# Fitting a minibinder to dihydroneopterin aldolase

How can a small helical protein grip a surface that mixes exposed hydrophobic side chains, charges of both signs and a glycine-rich loop? It has to cover the greasy parts while compensating polar groups for the water they lose. That is the problem posed by this site on 7,8-dihydroneopterin aldolase from Clostridia.

The target sequence: MEKEDLLLVKGMQFWAKHGYFPEENTLGQRFVVDVEVSIDMSHTCTTDDLTGSLSYMDVYAIAERVATKEQYRTVQRIAQRIADEIIAAYPIKQVRVTVKKPSVAIGGIVEYSGCSIVREPQKN

The 74-residue starting binder: GLSPAEREEDLRNAQAYSSFVDNLALMKANNASKAEIRALVEEFKAATPSNPDEKTEGIVKRFFPGLTLYDLFN

Here is the predicted structure of the unmutated complex.
């Protein structure tokens, strides 16, 4: 049975101009990003040494850059971009990226709308 | 890149938009009066002076489909 260690960075909030509607692209809104990375943390767990390992600060930096320095029409595209960057930068097993819009003009009360995607590195 | 003043305006606009959407949703759920909706729209317009009326109307119509800014202010 394989165990799945997870590195978590949840509830990251960014103000940005992503969106499918023109007013979202000109005014902006709040986005909330959760990232869960499947990666073997046994070395850090046993030695208290983070050297050379993925840190939660590394994950935050990628999410912040994509969310605030790039602009997309869909939450799906934001989530994919963050996943791609994490996979490209670190030898991870799997990543889940969730992107939420808490203040969505959907015509009723919702806690948020958004997406959650799962991606794995390609084997080569 | 953006000047400090432009970054402040962007943040102000994003916060105003989020607040406007959240309050419109609550107003719909609570059957808010035309006067209450008008007051909210006035507050949003004051907070986002560069935002054109037709985009404001589009947002309002997501919660109140038959409601125009003309109806609210006349």
């Amino acid at each position: 049975m394989e165990k799945e260690d997870l590195l978590l960075v949840k509830g990251m909030q960014f103000w940005a101009k992503h969106g499918y509607f023109p007013e979202e692209n000109t005014l902006g809104q709040r986005f909330v990003v959760d990232v869960e990375v499947s990666i073997d943390m046994s070395h850090t767990c046993t030695t208290d040494d983070l050297t050379g390992s993925l840190s939660y600060m590394d994950v935050y930096a990628i999410a912040e850059r994509v969310a605030t320095k790039e602009q997309y029409r869909t939450v799906q595209r934001i989530a994919q971009r963050i996943a791609d960057e994490i996979i490209a930068a670190y030898p991870i097993k799997q990543v889940r990226v969730t992107v939420k819009k808490p203040s969505v003009a959907i015509g009723g009360i919702v806690e948020y709308s958004g997406c959650s995607i799962v991606r794995e590195p390609q084997k080569n | 890149g953006l000047s400090p003043a432009e970054r402040e305006e962007d943040l102000r606009n994003a916060q105003a938009y989020s607040s406007f959407v959240d309050n419109l949703a609550l107003m719909k759920a609570n059957n808010a009066s035309k006067a209450e909706i008008r007051a909210l729209v006035e507050e949003f317009k004051a907070a986002t002076p560069s935002n054109p009326d037709e985009k404001t109307e589009g947002i309002v119509k997501r919660f109140f489909p038959g409601l125009t800014l003309y109806d609210l202010f006349n």

Every complex here is a computer model, and every binding outcome is a prediction drawn from it rather than a measurement. Each round edits the binder and is compared with the working design, the best one so far.

## Round 1: N13V and S18E

In the binder's first helix, N13 rests against target L27, while S18 only grazes target W15, Q29, R30 and S103. What do N13V and S18E do?

They are predicted to boost binding, and both enter the working design. V13 still meets L27, while E18 packs against Q29, R30 and S103 and hydrogen-bonds to R30's backbone. Its longer reach may help, though the two edits share the result.

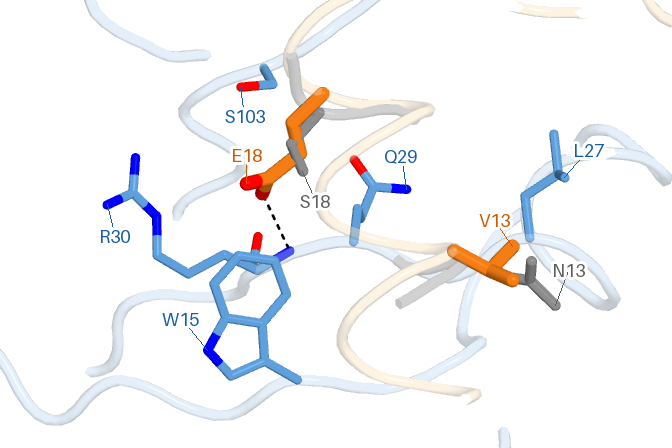
S18E and N13V near target W15, L27, Q29, R30 and S103, with old side chains gray, new ones orange and target residues blue. Each close-up shows one of several predicted models, with close polar atoms joined by dashes; some don't hold up in repeat predictions, and the text doesn't count them.

## Round 2: A14L, L26F and R62Y

Binder A14 nestles against target W15 and G28, L26 skims target I109, and R62 contacts target F21 and A105 and forms a salt bridge with target E23. How do A14L, L26F and R62Y fare?

The predicted effect is strongly negative, with no reliable placement of the binder. Crowding at position 14 and loss of the salt bridge are both plausible causes.

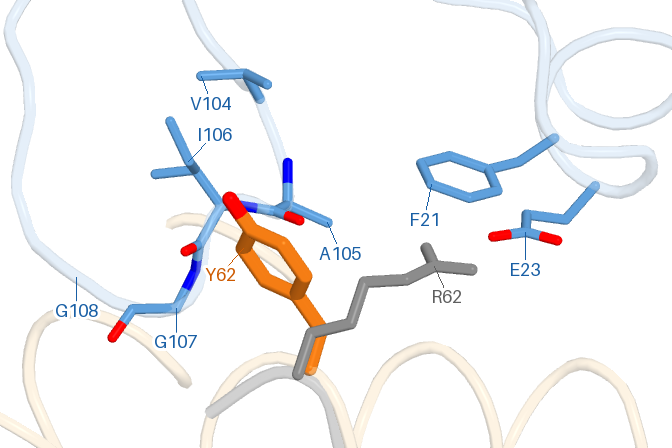
R62Y, laid onto the earlier pose, near target F21, E23 and A105.

## Round 3: F63Y

F63, in the binder's third helix, lies against target A105 and G107. What comes of adding a hydroxyl through F63Y?

The modelled interaction gets weaker. Y63 keeps both contacts and hydrogen-bonds to the backbone of target I106, but binder F44 loses target L27. The new bond may not repay the cost of accommodating a polar group.

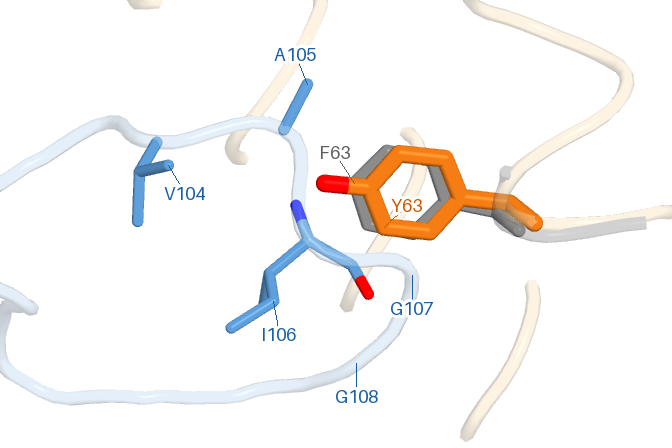
F63Y beside target A105, I106 and G107.

## Round 4: V13K, Y17H and N51L

Binder V13, Y17 and the loop residue N51 all touch target L27, with Y17 also reaching target Q29. What follows from V13K, Y17H and N51L?

Together they are predicted to diminish binding. H17 trades Q29 for target E24 and a hydrogen bond to target G28's backbone, and L51 adds target T26. K13 sits near target K17, so repulsion may contribute.

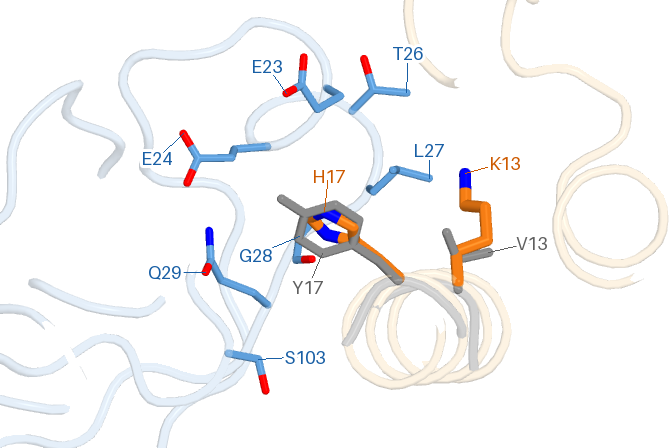
Y17H and V13K near target E24, L27, G28 and Q29.

## Round 5: E18K, A25S and N51F

Binder E18 lies against target Q29, R30 and S103, A25 against target I109, and N51 against target L27. Where do E18K, A25S and N51F lead?

The modelled interaction gets much weaker, and the binder's position becomes uncertain. A positive charge beside R30 is one suspect among three simultaneous edits.

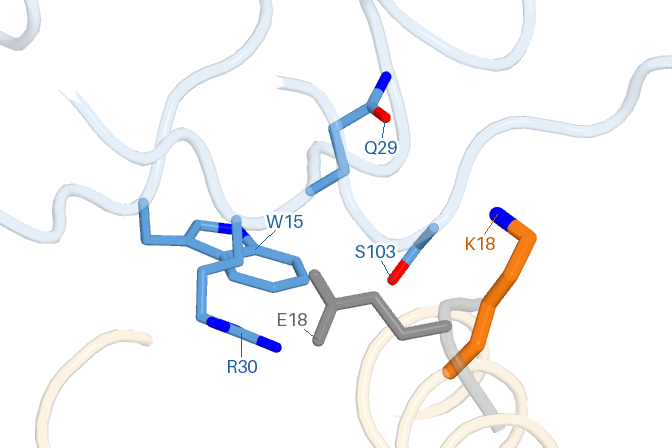
E18K near target W15, Q29, R30 and S103.

## Round 6: V13A

Binder V13 leans on target L27. What happens when V13A shortens it?

The predicted effect is negative. A13 hardly reaches L27, and although binder Y17 gains target E24, the result suggests that position 13 needs more than a methyl group.

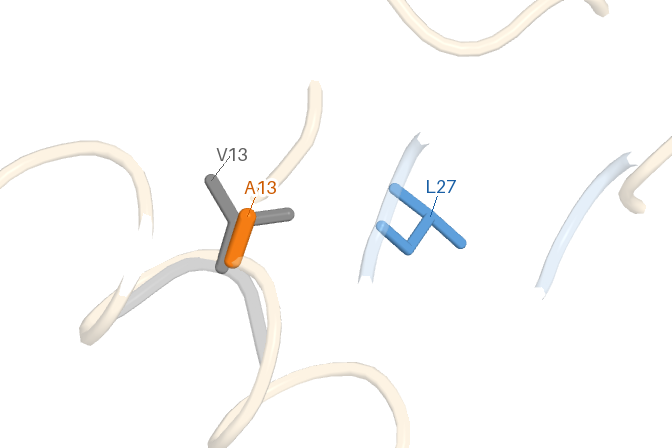
V13A beside target L27.

## Round 7: D22M and T48M

Binder D22 hydrogen-bonds to target S103, and T48 brushes target L27. What do two methionines, D22M and T48M, bring?

They are predicted to diminish binding sharply. M22 finds no lasting partner, M48 still only brushes L27, and binder F44 and N51 both lose that leucine. The lost hydrogen bond and disturbed packing could each matter.

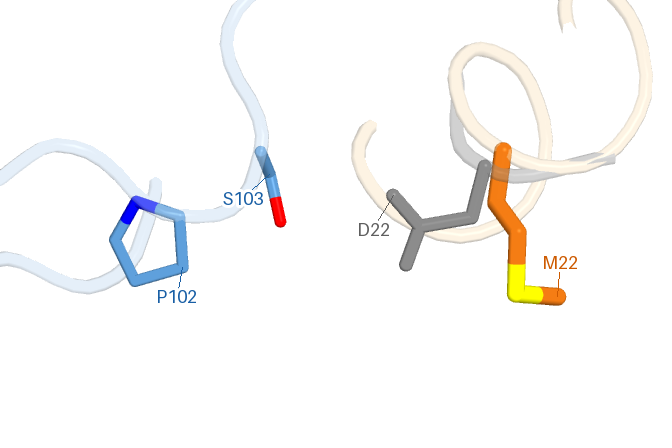
D22M near target P102 and S103.

## Round 8: N51D and R62K

Binder N51 touches target L27, while R62 spans target F21, E23 and A105. How does the chemically similar pairing N51D and R62K perform?

The predicted effect is heavily negative, leaving no trustworthy pose. Lysine may lack arginine's reach and flat packing surface, or aspartate may be unwelcome beside a leucine.

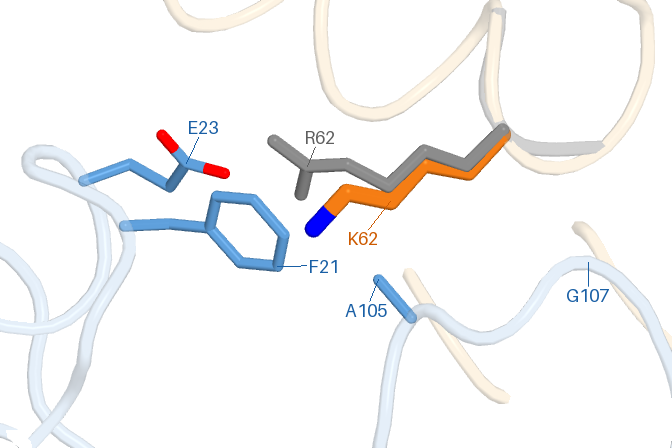
R62K, laid onto the earlier pose, near target F21, E23 and A105.

## Round 9: E18S, N51H and K55D

Binder E18 hydrogen-bonds to target R30's backbone, N51 meets target L27, and K55 contacts target P22 and E23. What results from E18S, N51H and K55D?

The modelled interaction weakens. H51 adds E23, but S18 makes only glancing contacts, D55 has no stable partner, and binder F44 loses L27. Giving up the glutamate's contacts is a plausible cost.

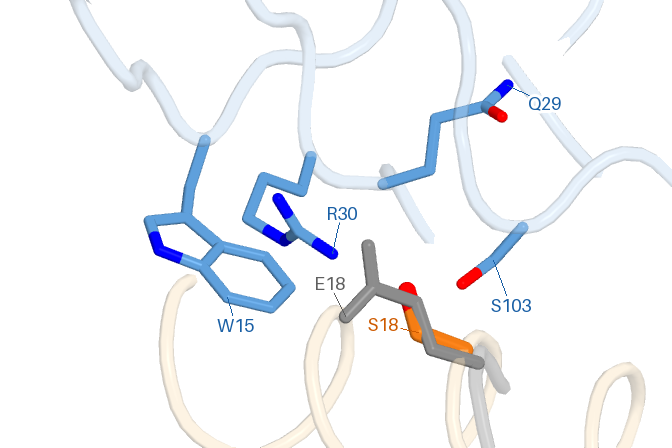
E18S near target W15, Q29, R30 and S103.

## Round 10: K55D

K55, in the binder's third helix, rests on target P22 and E23. What does the charge reversal K55D do alone?

It is predicted to boost binding and joins the working design. D55 touches E23, putting two negative charges close together, so the contacts do not explain the gain. The previous round's loss probably involved its other edits.

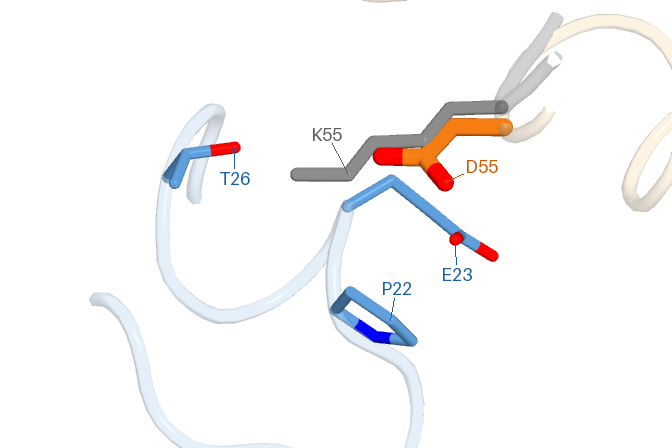
K55D near target P22, E23 and T26.

## Round 11: V13N, N51L and E54K

Binder V13 and N51 contact target L27, whereas E54 has no consistent partner. How do V13N, N51L and E54K combine?

The modelled interaction gets stronger, and all three are carried forward. N13 retains L27, L51 covers target E23, T26 and L27, and K54 stays unengaged. Binder Y17 gains target E24 as D55 stops packing against E23. Leucine's broader coverage may help, but it is never tested alone and also appeared in round 4.

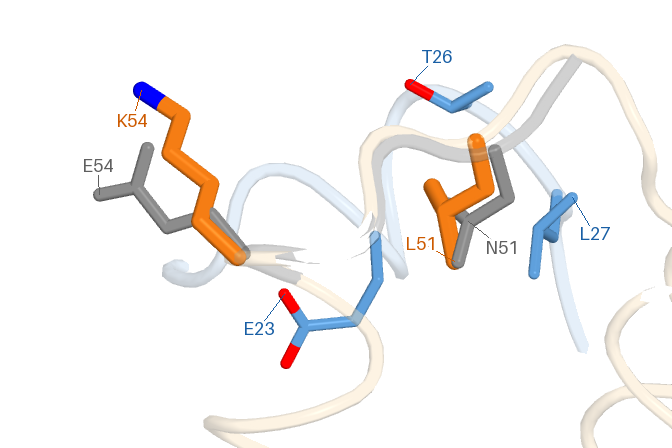
N51L and E54K near target E23, T26 and L27.

## Round 12: E18Q

Binder E18 now contacts target W15, Q29, R30 and S103. What happens when E18Q keeps the shape but removes the charge?

This single edit is predicted to diminish binding greatly. Q18 keeps the hydrogen bond to R30's backbone but packs only against S103. Negative charge near R30 probably helps seat this side chain.

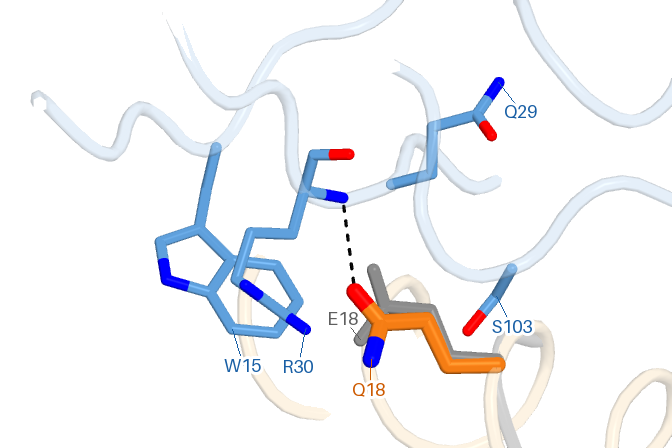
E18Q near target W15, Q29, R30 and S103.

## Round 13: V21Q and K28H

Binder V21 sits on target S103, V104 and A105, and K28 hydrogen-bonds to target G107's backbone. What is the effect of V21Q and K28H?

The modelled interaction becomes far weaker. Q21 hydrogen-bonds to S103 and A105's backbone, and binder E18 gains a bond to S103, but H28 scarcely reaches G107. The new bonds apparently cannot offset burying an amide, losing the lysine, or both.

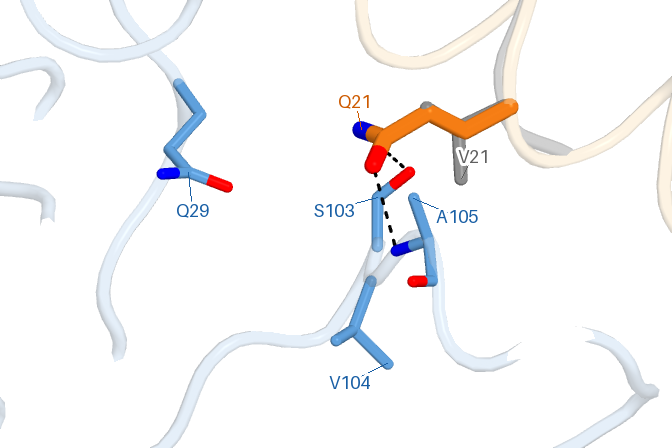
V21Q against target S103, V104 and A105.

## Round 14: D10P, V21L and F44Y

Binder D10 forms a salt bridge with target K17, V21 covers target S103 to A105, and F44 touches target L27. How do D10P, V21L and F44Y turn out?

The predicted effect is severely negative, and no dependable pose emerges. Proline removes the salt bridge and could distort the first helix, though either larger side chain might also interfere.

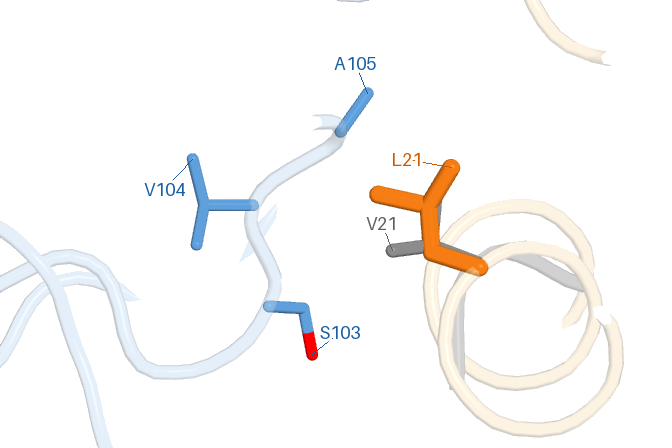
V21L near target S103, V104 and A105.

## Round 15: R62Q and F63Y

Binder R62 pairs with target E23 and contacts target F21 and A105, while F63 meets A105 and target G107. What about R62Q with F63Y?

They are predicted to diminish binding substantially. Y63 keeps its packing, but Q62 loses the salt bridge and F21, and binder V21 and D22 release target S103. Since F63Y alone cost less, losing arginine probably adds to the damage.

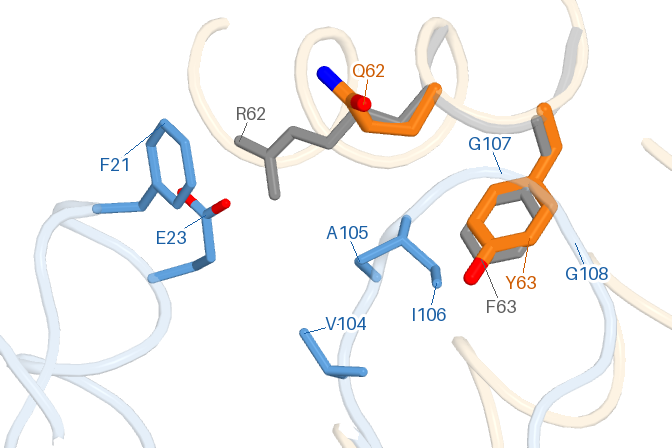
F63Y and R62Q near target F21, E23, A105 and G107.

## Round 16: Y17N, E18D and L51Y

Binder Y17 spans target E23, E24, L27 and Q29, E18 reaches target R30, and L51 covers E23, L27 and target T26. What do Y17N, E18D and L51Y yield?

The modelled interaction weakens markedly. All three new residues hydrogen-bond to target backbone, yet N17 loses E24 and Q29, and D18 no longer packs against R30. The shorter side chains may leave too much surface uncovered.

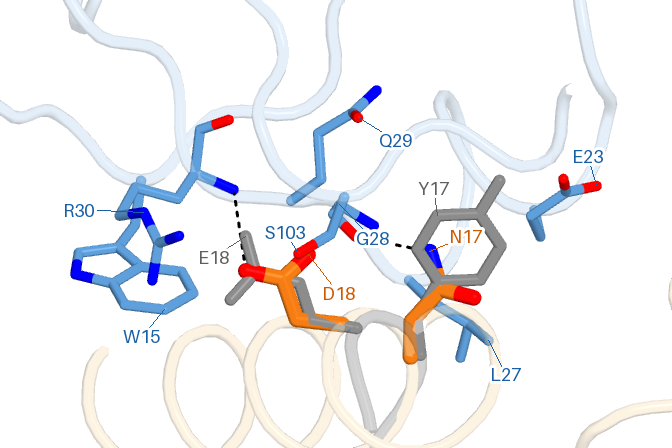
Y17N and E18D near target E23, L27, G28, Q29 and R30.

## Round 17: D22L, D55E and F63M

Binder D22 bonds to target S103, D55 lies near target E23, and F63 rests on target A105 and G107. What follows D22L, D55E and F63M?

The predicted effect is strongly negative. M63 keeps its contacts and E55 reaches target P22, E23 and T26, but L22 has no steady partner and binder V21 slips off S103 and target V104. As in round 7, losing the aspartate's hydrogen bond may contribute.

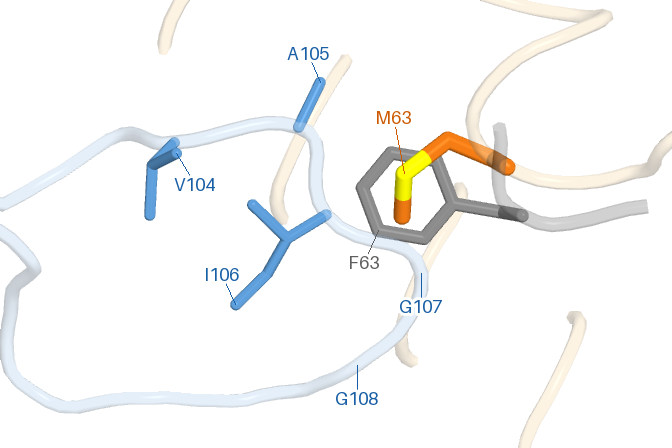
F63M beside target A105, I106 and G107.

## Round 18: F44I

F44, in the binder's second helix, touches target L27. How does F44I compare?

It is predicted to diminish binding. I44 makes no lasting target contact, and binder Y17 loses target E24. The aromatic ring probably supplies reach that isoleucine lacks.

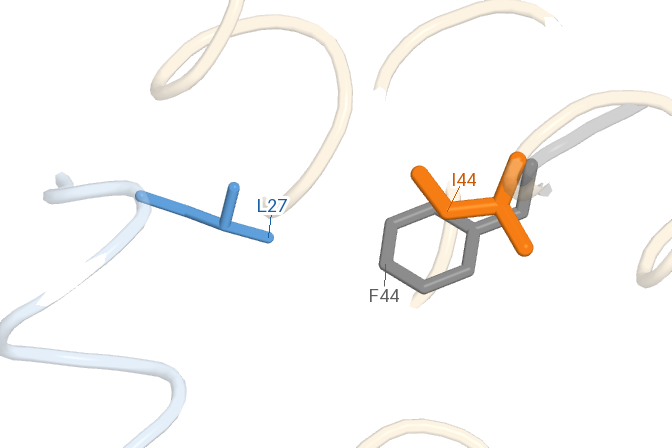
F44I near target L27.

## What this target wants

The best design, from round 11, carries S18E, N51L, E54K and K55D: GLSPAEREEDLRNAQAYESFVDNLALMKANNASKAEIRALVEEFKAATPSLPDKDTEGIVKRFFPGLTLYDLFN

Its modelled interface is confident, and it is predicted to bind far better than the starting binder.

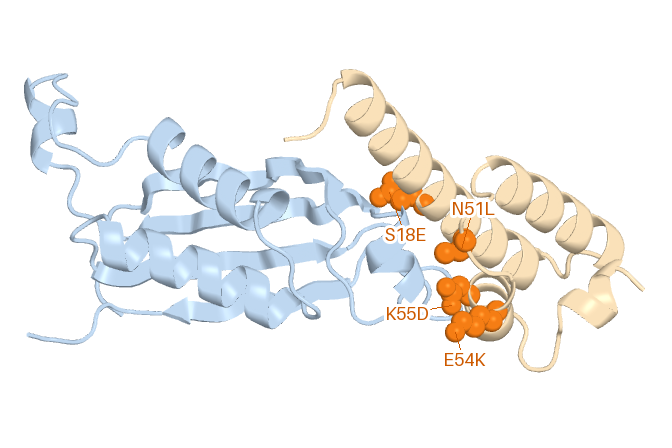
The final complex, with the target pale blue, the binder pale orange and side chains that differ from the start as orange spheres.

The predictions favor surrounding target L27 with binder Y17, F44, L51 and a side chain larger than alanine at position 13. They favor glutamate at binder position 18, where both charge and length appear useful beside target R30, and an unmodified phenylalanine at 63 against target A105 and G107. Aspartate outperforms lysine at binder position 55, for unclear reasons.

The models also keep compact binder residues A14, V21 and A25 against the target, along with the links from binder D10, D22, K28 and R62 to target K17, S103, G107 and E23, respectively. Support for these is less direct, because they change only alongside other edits.

The predictions argue against neutralizing binder E18, shrinking the side chains around target L27, and trading established packing for extra hydrogen bonds.